Biochemist: The target is large ribosomal subunit protein uL13 from unclassified Elusimicrobiota, and the binder is an 89-residue minibinder.

Target sequence: MNTRSWYLIDATEIPLGRLSTAAVKILQGKGKVEYAPNKDIGDYVVVTNAGKIKLTGKKLDQKLEYRHSGYPGGDKYIIYKELIEREPERIIKLSISGMLPKNRLRKPMLKRLKIFKKDAKQLEGKCQKIKAI

Starting design: DSEKFRALRRFIAEAKAEAVRELEAASRRGIPALHRMEDELKRRFTREFAQFLRENPFKSEENRRFAMWVFDLLLDFVGEKADELEDLQ

How does this design sit on the target?

Structural biologist: The structures and binding outcomes described here are all computed, not measured. The binder uses its first and third helices. From helix 1, Phe5, Leu8 and Arg9 gather around target Ile79. Binder Arg6 and Arg9 form salt bridges with target Asp75, Arg9 also reaches target Glu82, and binder Lys16 pairs with target Glu87.

Along helix 3, Phe66, Trp69, Val70 and Leu73 cover a hydrophobic stretch made of target Ile79, Tyr80, Leu83, Ile91 and Leu94. Charges flank it: binder Glu62 meets target Lys76 at one end, while binder Asp76 and Glu80 meet target Arg90 and Lys93 at the other.

Biochemist: What does p.Glu80Arg do in the binder's helix 3?

Structural biologist: It is predicted to diminish binding, so the starting design remains the running best. Glutamate forms salt bridges with target Arg90 and Lys93, whereas the arginine variant cannot be placed on the target with confidence. Repulsion between like charges is a reasonable inference, though there are no reliable new contacts to inspect.

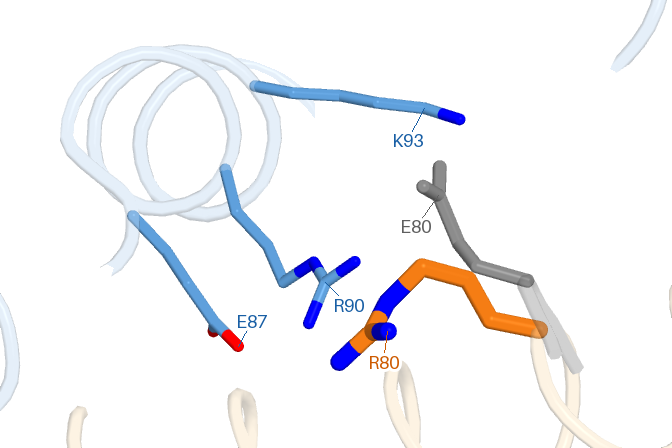
The p.Glu80Arg site, with the old side chain in gray, the new one in orange, and target Glu87, Arg90 and Lys93 in blue. These views use one predicted model apiece and draw its polar contacts as dashes; only those that persist from model to model count as bonds in the text.

Biochemist: And p.Glu80Asp, at the same position?

Structural biologist: The calculation strongly favors it, and it becomes the running best. Aspartate pairs with target Arg90 and Lys93 just as glutamate does. Being one methylene shorter, it may position its charge better or lose less freedom on binding, but the unchanged partners do not explain so large a gain.

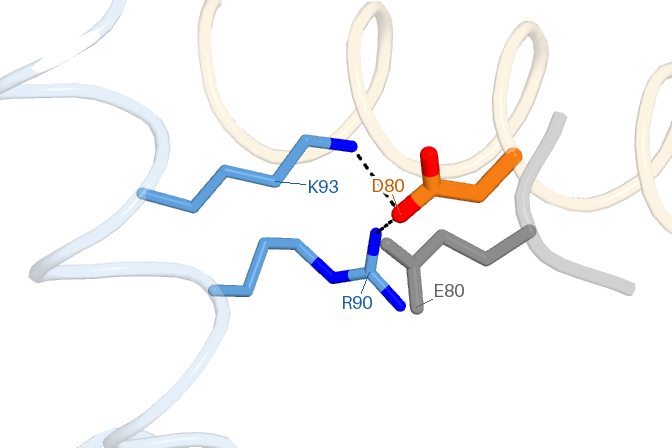
The p.Glu80Asp change beside target Arg90 and Lys93.

Biochemist: On that background, how does p.Ser2Asn/p.Asp72Lys fare?

Structural biologist: It outperforms the running best in silico, and both changes carry forward. In helix 1, serine only grazes target Gly73, Gly74 and Asp75, while asparagine rests against Asp75 and hydrogen bonds to its side chain and backbone. In helix 3, position 72 touches target Leu94 before and after the charge reversal. Since the changes arrive together, neither can take the credit alone.

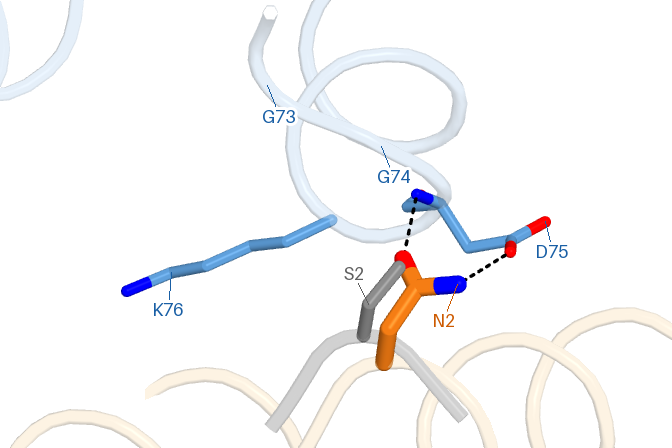
The p.Ser2Asn change with target Gly73, Gly74, Asp75 and Lys76.

Biochemist: What about p.Asp76Val in helix 3?

Structural biologist: It is predicted to boost binding and joins the running best. Aspartate makes salt bridges with target Arg90 and Lys93, plus a backbone hydrogen bond to Arg90. Valine gives those up, stays against both residues and also reaches target Leu94. Arginine and lysine have long hydrocarbon stems, so a nonpolar neighbor may suit them here.

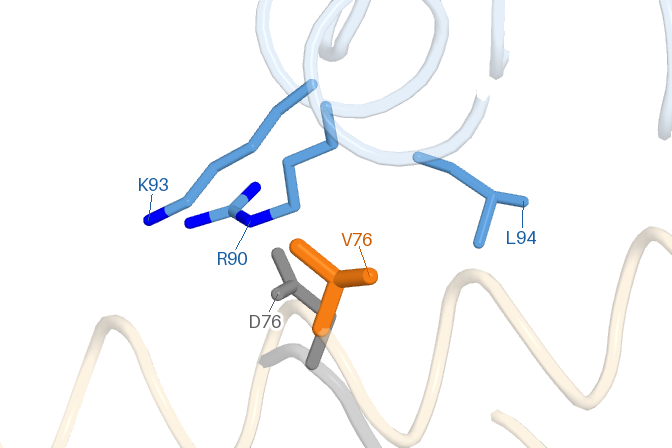
The p.Asp76Val change among target Arg90, Lys93 and Leu94.

Biochemist: Earlier in that helix, what comes of p.Phe66Thr?

Structural biologist: The predicted effect is neutral, so Phe66 stays. Its ring lies against target Lys76, Ile79 and Tyr80. Threonine loses Ile79 but hydrogen bonds to Tyr80, and binder Trp69 now touches that tyrosine too. These gains may offset the loss of the ring.

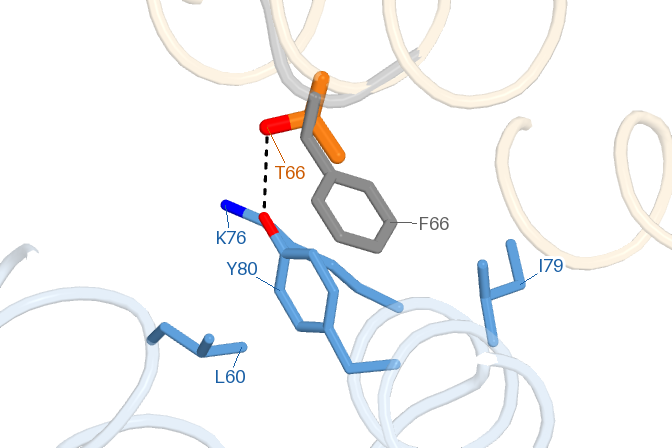
The p.Phe66Thr change with target Leu60, Lys76, Ile79 and Tyr80.

Biochemist: How does p.Asp80Tyr compare with the running best?

Structural biologist: It is computed to be highly unfavorable and is set aside. Tyrosine leans on target Arg90 and Lys93 but cannot replace the salt bridges, which probably accounts for much of the drop. In helix 1, Asn2 also loses a hydrogen bond to target Asp75, and Arg9 loses contact with target Ile78.

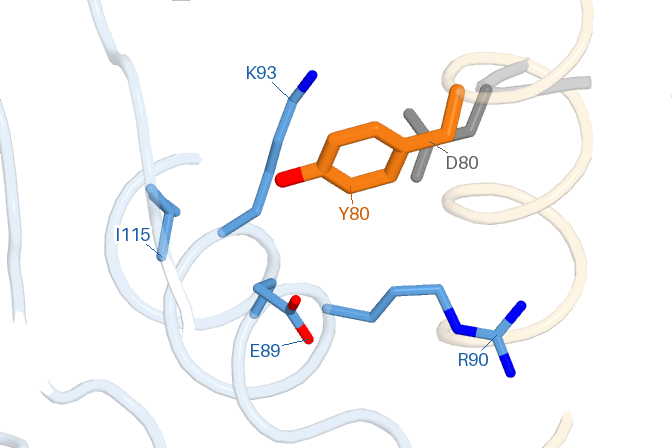
The p.Asp80Tyr change with target Glu89, Arg90, Lys93 and Ile115.

Biochemist: What happens with p.Leu73Glu, also in helix 3?

Structural biologist: The predicted effect is strongly negative, and Leu73 is retained. Leucine nestles among target Leu83, Arg90, Ile91 and Leu94. With glutamate, no dependable bound arrangement emerges. Burying a carboxylate in such nonpolar surroundings likely costs more than the nearby arginine could repay.

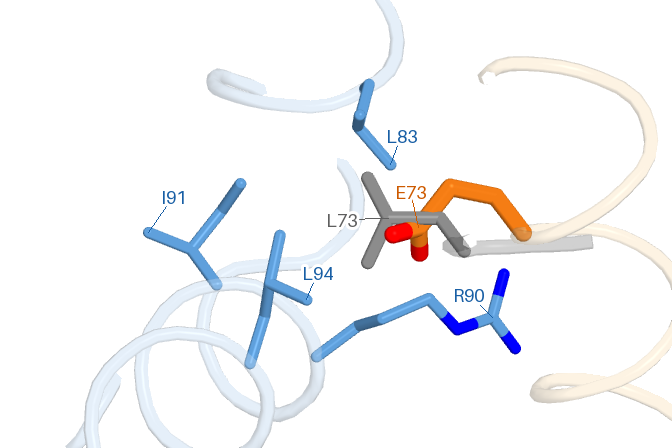
The p.Leu73Glu change amid target Leu83, Arg90, Ile91 and Leu94.

Biochemist: And p.Val76Gln?

Structural biologist: It performs about like the running best in silico, so valine stays. Glutamine still lies along target Arg90 and Lys93 but no longer reaches Leu94. That suggests the leucine contact is dispensable, and that valine's advantage over aspartate may come from having an uncharged side chain here.

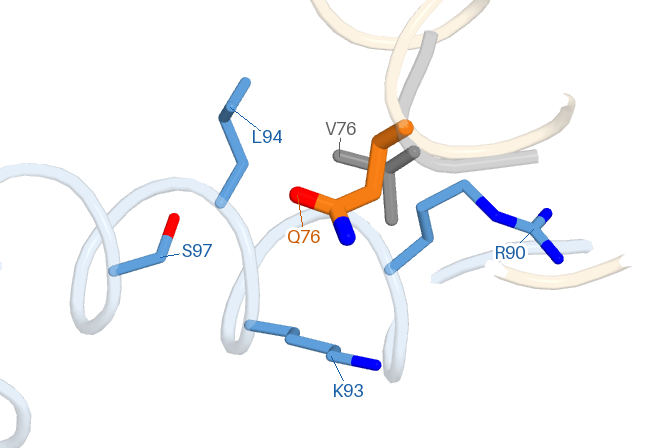
The p.Val76Gln change with target Arg90, Lys93, Leu94 and Ser97.

Biochemist: Over in helix 1, what does p.Arg9Asp do?

Structural biologist: Predicted binding is essentially unchanged, and the change is not adopted. Arginine touches target Asp75, Ile78 and Ile79 and forms salt bridges with Asp75 and Glu82, while aspartate makes no lasting contact. Binder Asn2 loses a hydrogen bond to target Asp75, and binder Trp69 gains contact with target Tyr80. The contacts do not readily explain why so much loss is tolerated.

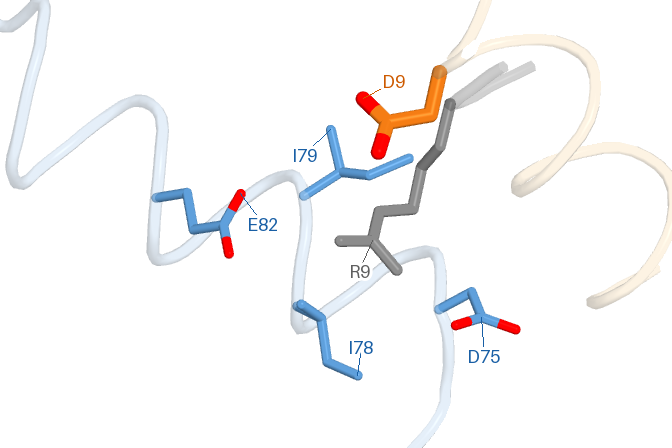
The p.Arg9Asp change with target Asp75, Ile78, Ile79 and Glu82.

Biochemist: One helical turn away, how about p.Arg6Tyr?

Structural biologist: The calculation has no real preference, so Arg6 remains. Tyrosine keeps the contact with target Asp75 without the salt bridge. Perhaps that charge pair is worth little, as often happens where water competes for both partners.

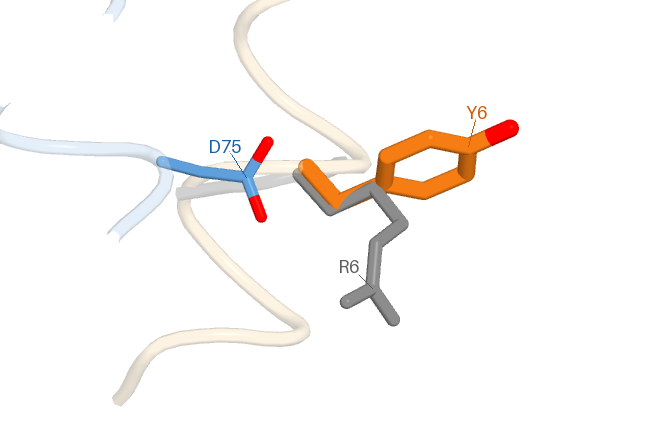
The p.Arg6Tyr change next to target Asp75.

Biochemist: What is the result for p.Asn2Ser/p.Arg6Lys?

Structural biologist: The pair is computed to be neutral, and neither change is kept. Serine hydrogen bonds to target Asp75 but lacks asparagine's backbone bond and close packing, and lysine touches Asp75 without a salt bridge. Binder Trp69 picks up target Tyr80, while binder Arg9 lets go of target Ile78. Asn2 therefore seems replaceable, at least in this setting.

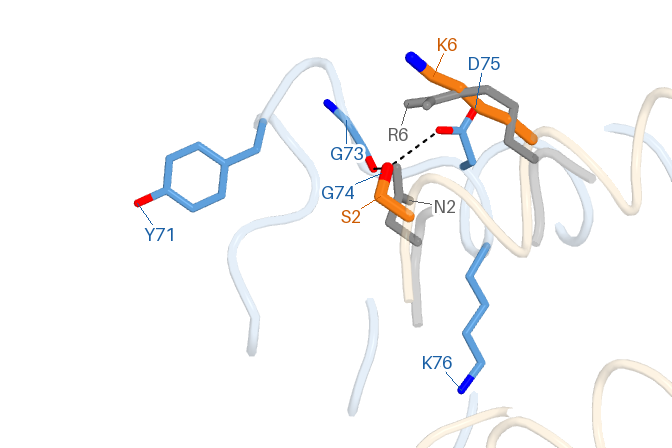
The p.Asn2Ser/p.Arg6Lys changes with target Tyr71, Gly73, Gly74, Asp75 and Lys76.

Biochemist: And p.Arg6Lys by itself?

Structural biologist: It is neither favored nor disfavored by the calculation, and the running best stands. Lysine again stays against target Asp75 and loses the salt bridge despite its positive charge. This argues against the paired variant hiding a gain at one position and a loss at the other.

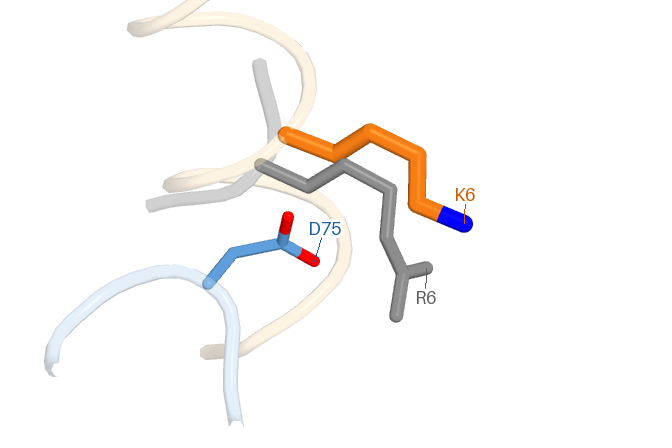
The p.Arg6Lys change beside target Asp75.

Biochemist: Back in helix 3, how does p.Asp80Trp fare?

Structural biologist: It underperforms by a wide margin in silico, so Asp80 stays. The indole spreads over target Glu89, Arg90 and Lys93, but the salt bridges to the basic residues vanish. As with tyrosine, aromatic surface appears to be a poor substitute for a compact negative charge.

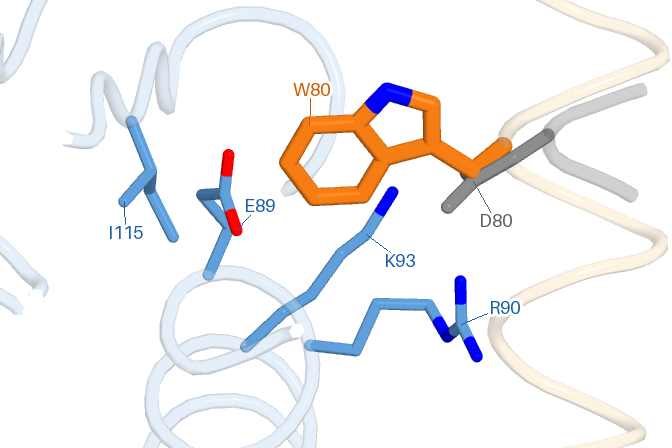
The p.Asp80Trp change with target Glu89, Arg90, Lys93 and Ile115.

Biochemist: What does p.Arg6Met give?

Structural biologist: Little difference in binding is predicted, and arginine is retained. Methionine rests against target Asp75 with no charge to pair. Arginine, tyrosine, lysine and methionine all make that contact and fare alike, so the exact chemistry at binder position 6 seems unimportant.

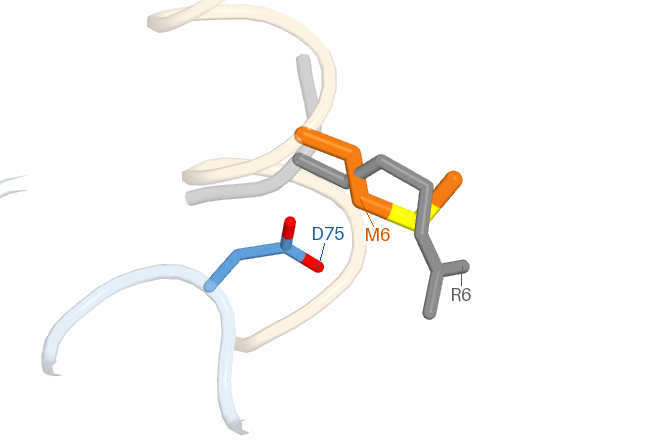
The p.Arg6Met change alongside target Asp75.

Biochemist: How about p.Phe77His in helix 3?

Structural biologist: It comes out level with the running best in silico and is not carried forward. Phenylalanine lies against target Arg90, and histidine preserves that contact while adding a hydrogen bond. The bond may only repay the cost of taking water away from a more polar ring.

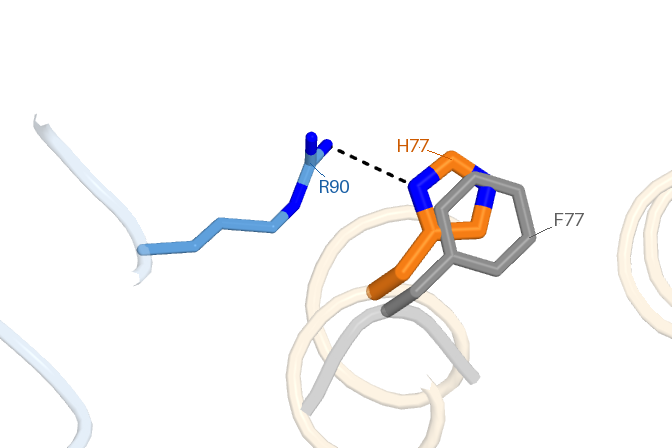
The p.Phe77His change next to target Arg90.

Biochemist: What follows from p.Lys16Asn in helix 1?

Structural biologist: The calculation disfavors it, so Lys16 stays. Lysine forms a salt bridge with target Glu87, whereas the shorter, neutral asparagine merely brushes target Arg90. Reach and positive charge may both matter, although this variant cannot separate them.

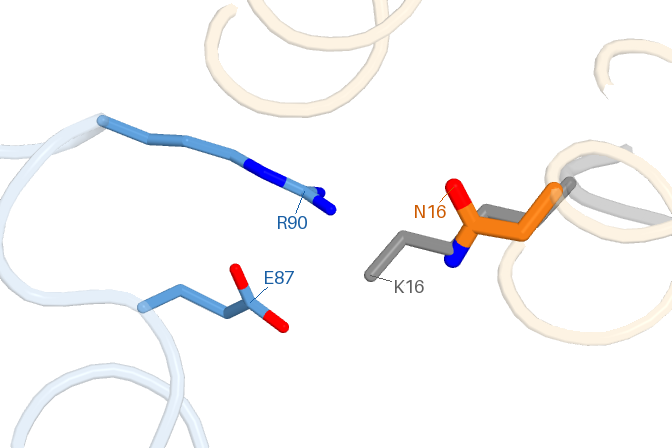
The p.Lys16Asn change with target Glu87 and Arg90.

Biochemist: And p.Arg9Ser?

Structural biologist: Its predicted effect is negligible, leaving the running best as it is. Serine gives up arginine's salt bridges to target Asp75 and Glu82 and only skims target Ile79. As with aspartate here, binder Trp69 gains target Tyr80 and binder Asn2 loses a hydrogen bond to target Asp75. Either Arg9 contributes less than its contacts suggest, or that adjustment compensates.

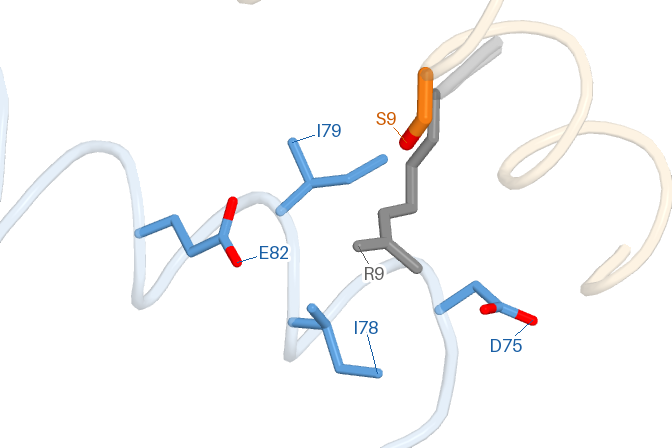
The p.Arg9Ser change with target Asp75, Ile78, Ile79 and Glu82.

Biochemist: Which design is best overall?

Structural biologist: The one carrying p.Ser2Asn/p.Asp72Lys/p.Asp76Val/p.Glu80Asp. It far outperforms the starting design in silico, and its interface is predicted with confidence.

Final design: DNEKFRALRRFIAEAKAEAVRELEAASRRGIPALHRMEDELKRRFTREFAQFLRENPFKSEENRRFAMWVFKLLLVFVGDKADELEDLQ

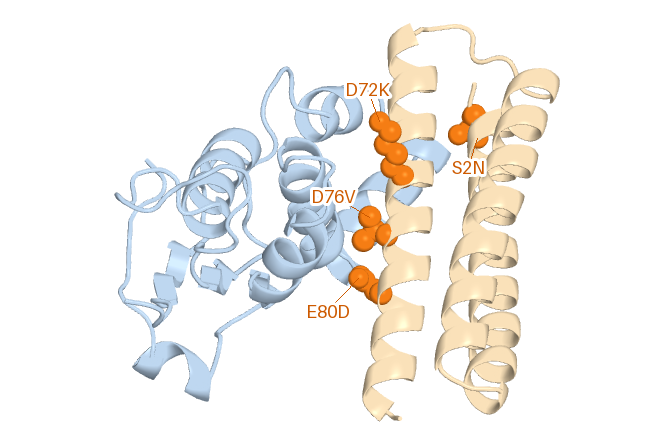
The whole final complex, with the target in pale blue, the binder in pale orange and the side chains that differ from the start as orange spheres.

Biochemist: So what does this target want from a binder?

Structural biologist: The predictions favor a short acid at binder position 80, facing target Arg90 and Lys93, with aspartate well ahead of glutamate. They favor hydrophobic leucine at binder position 73, among target Leu83, Ile91 and Leu94, and a long, positive lysine at binder position 16 to reach target Glu87. At binder position 76 they prefer an uncharged residue, valine or glutamine, even though aspartate can form salt bridges there. Binder Asn2 and Lys72 are favored as a pair, with their separate shares unresolved.

Binder positions 6, 9, 66 and 77 tolerate the replacements tried, so a modelled contact is not necessarily an important one. Binder Phe5, Glu62, Asn63, Trp69 and Val70 also line the interface, but no variant tests them. What the predictions advise against is arginine or a bulky aromatic at position 80, an acid in place of Leu73, and trading Lys16 for a short neutral side chain.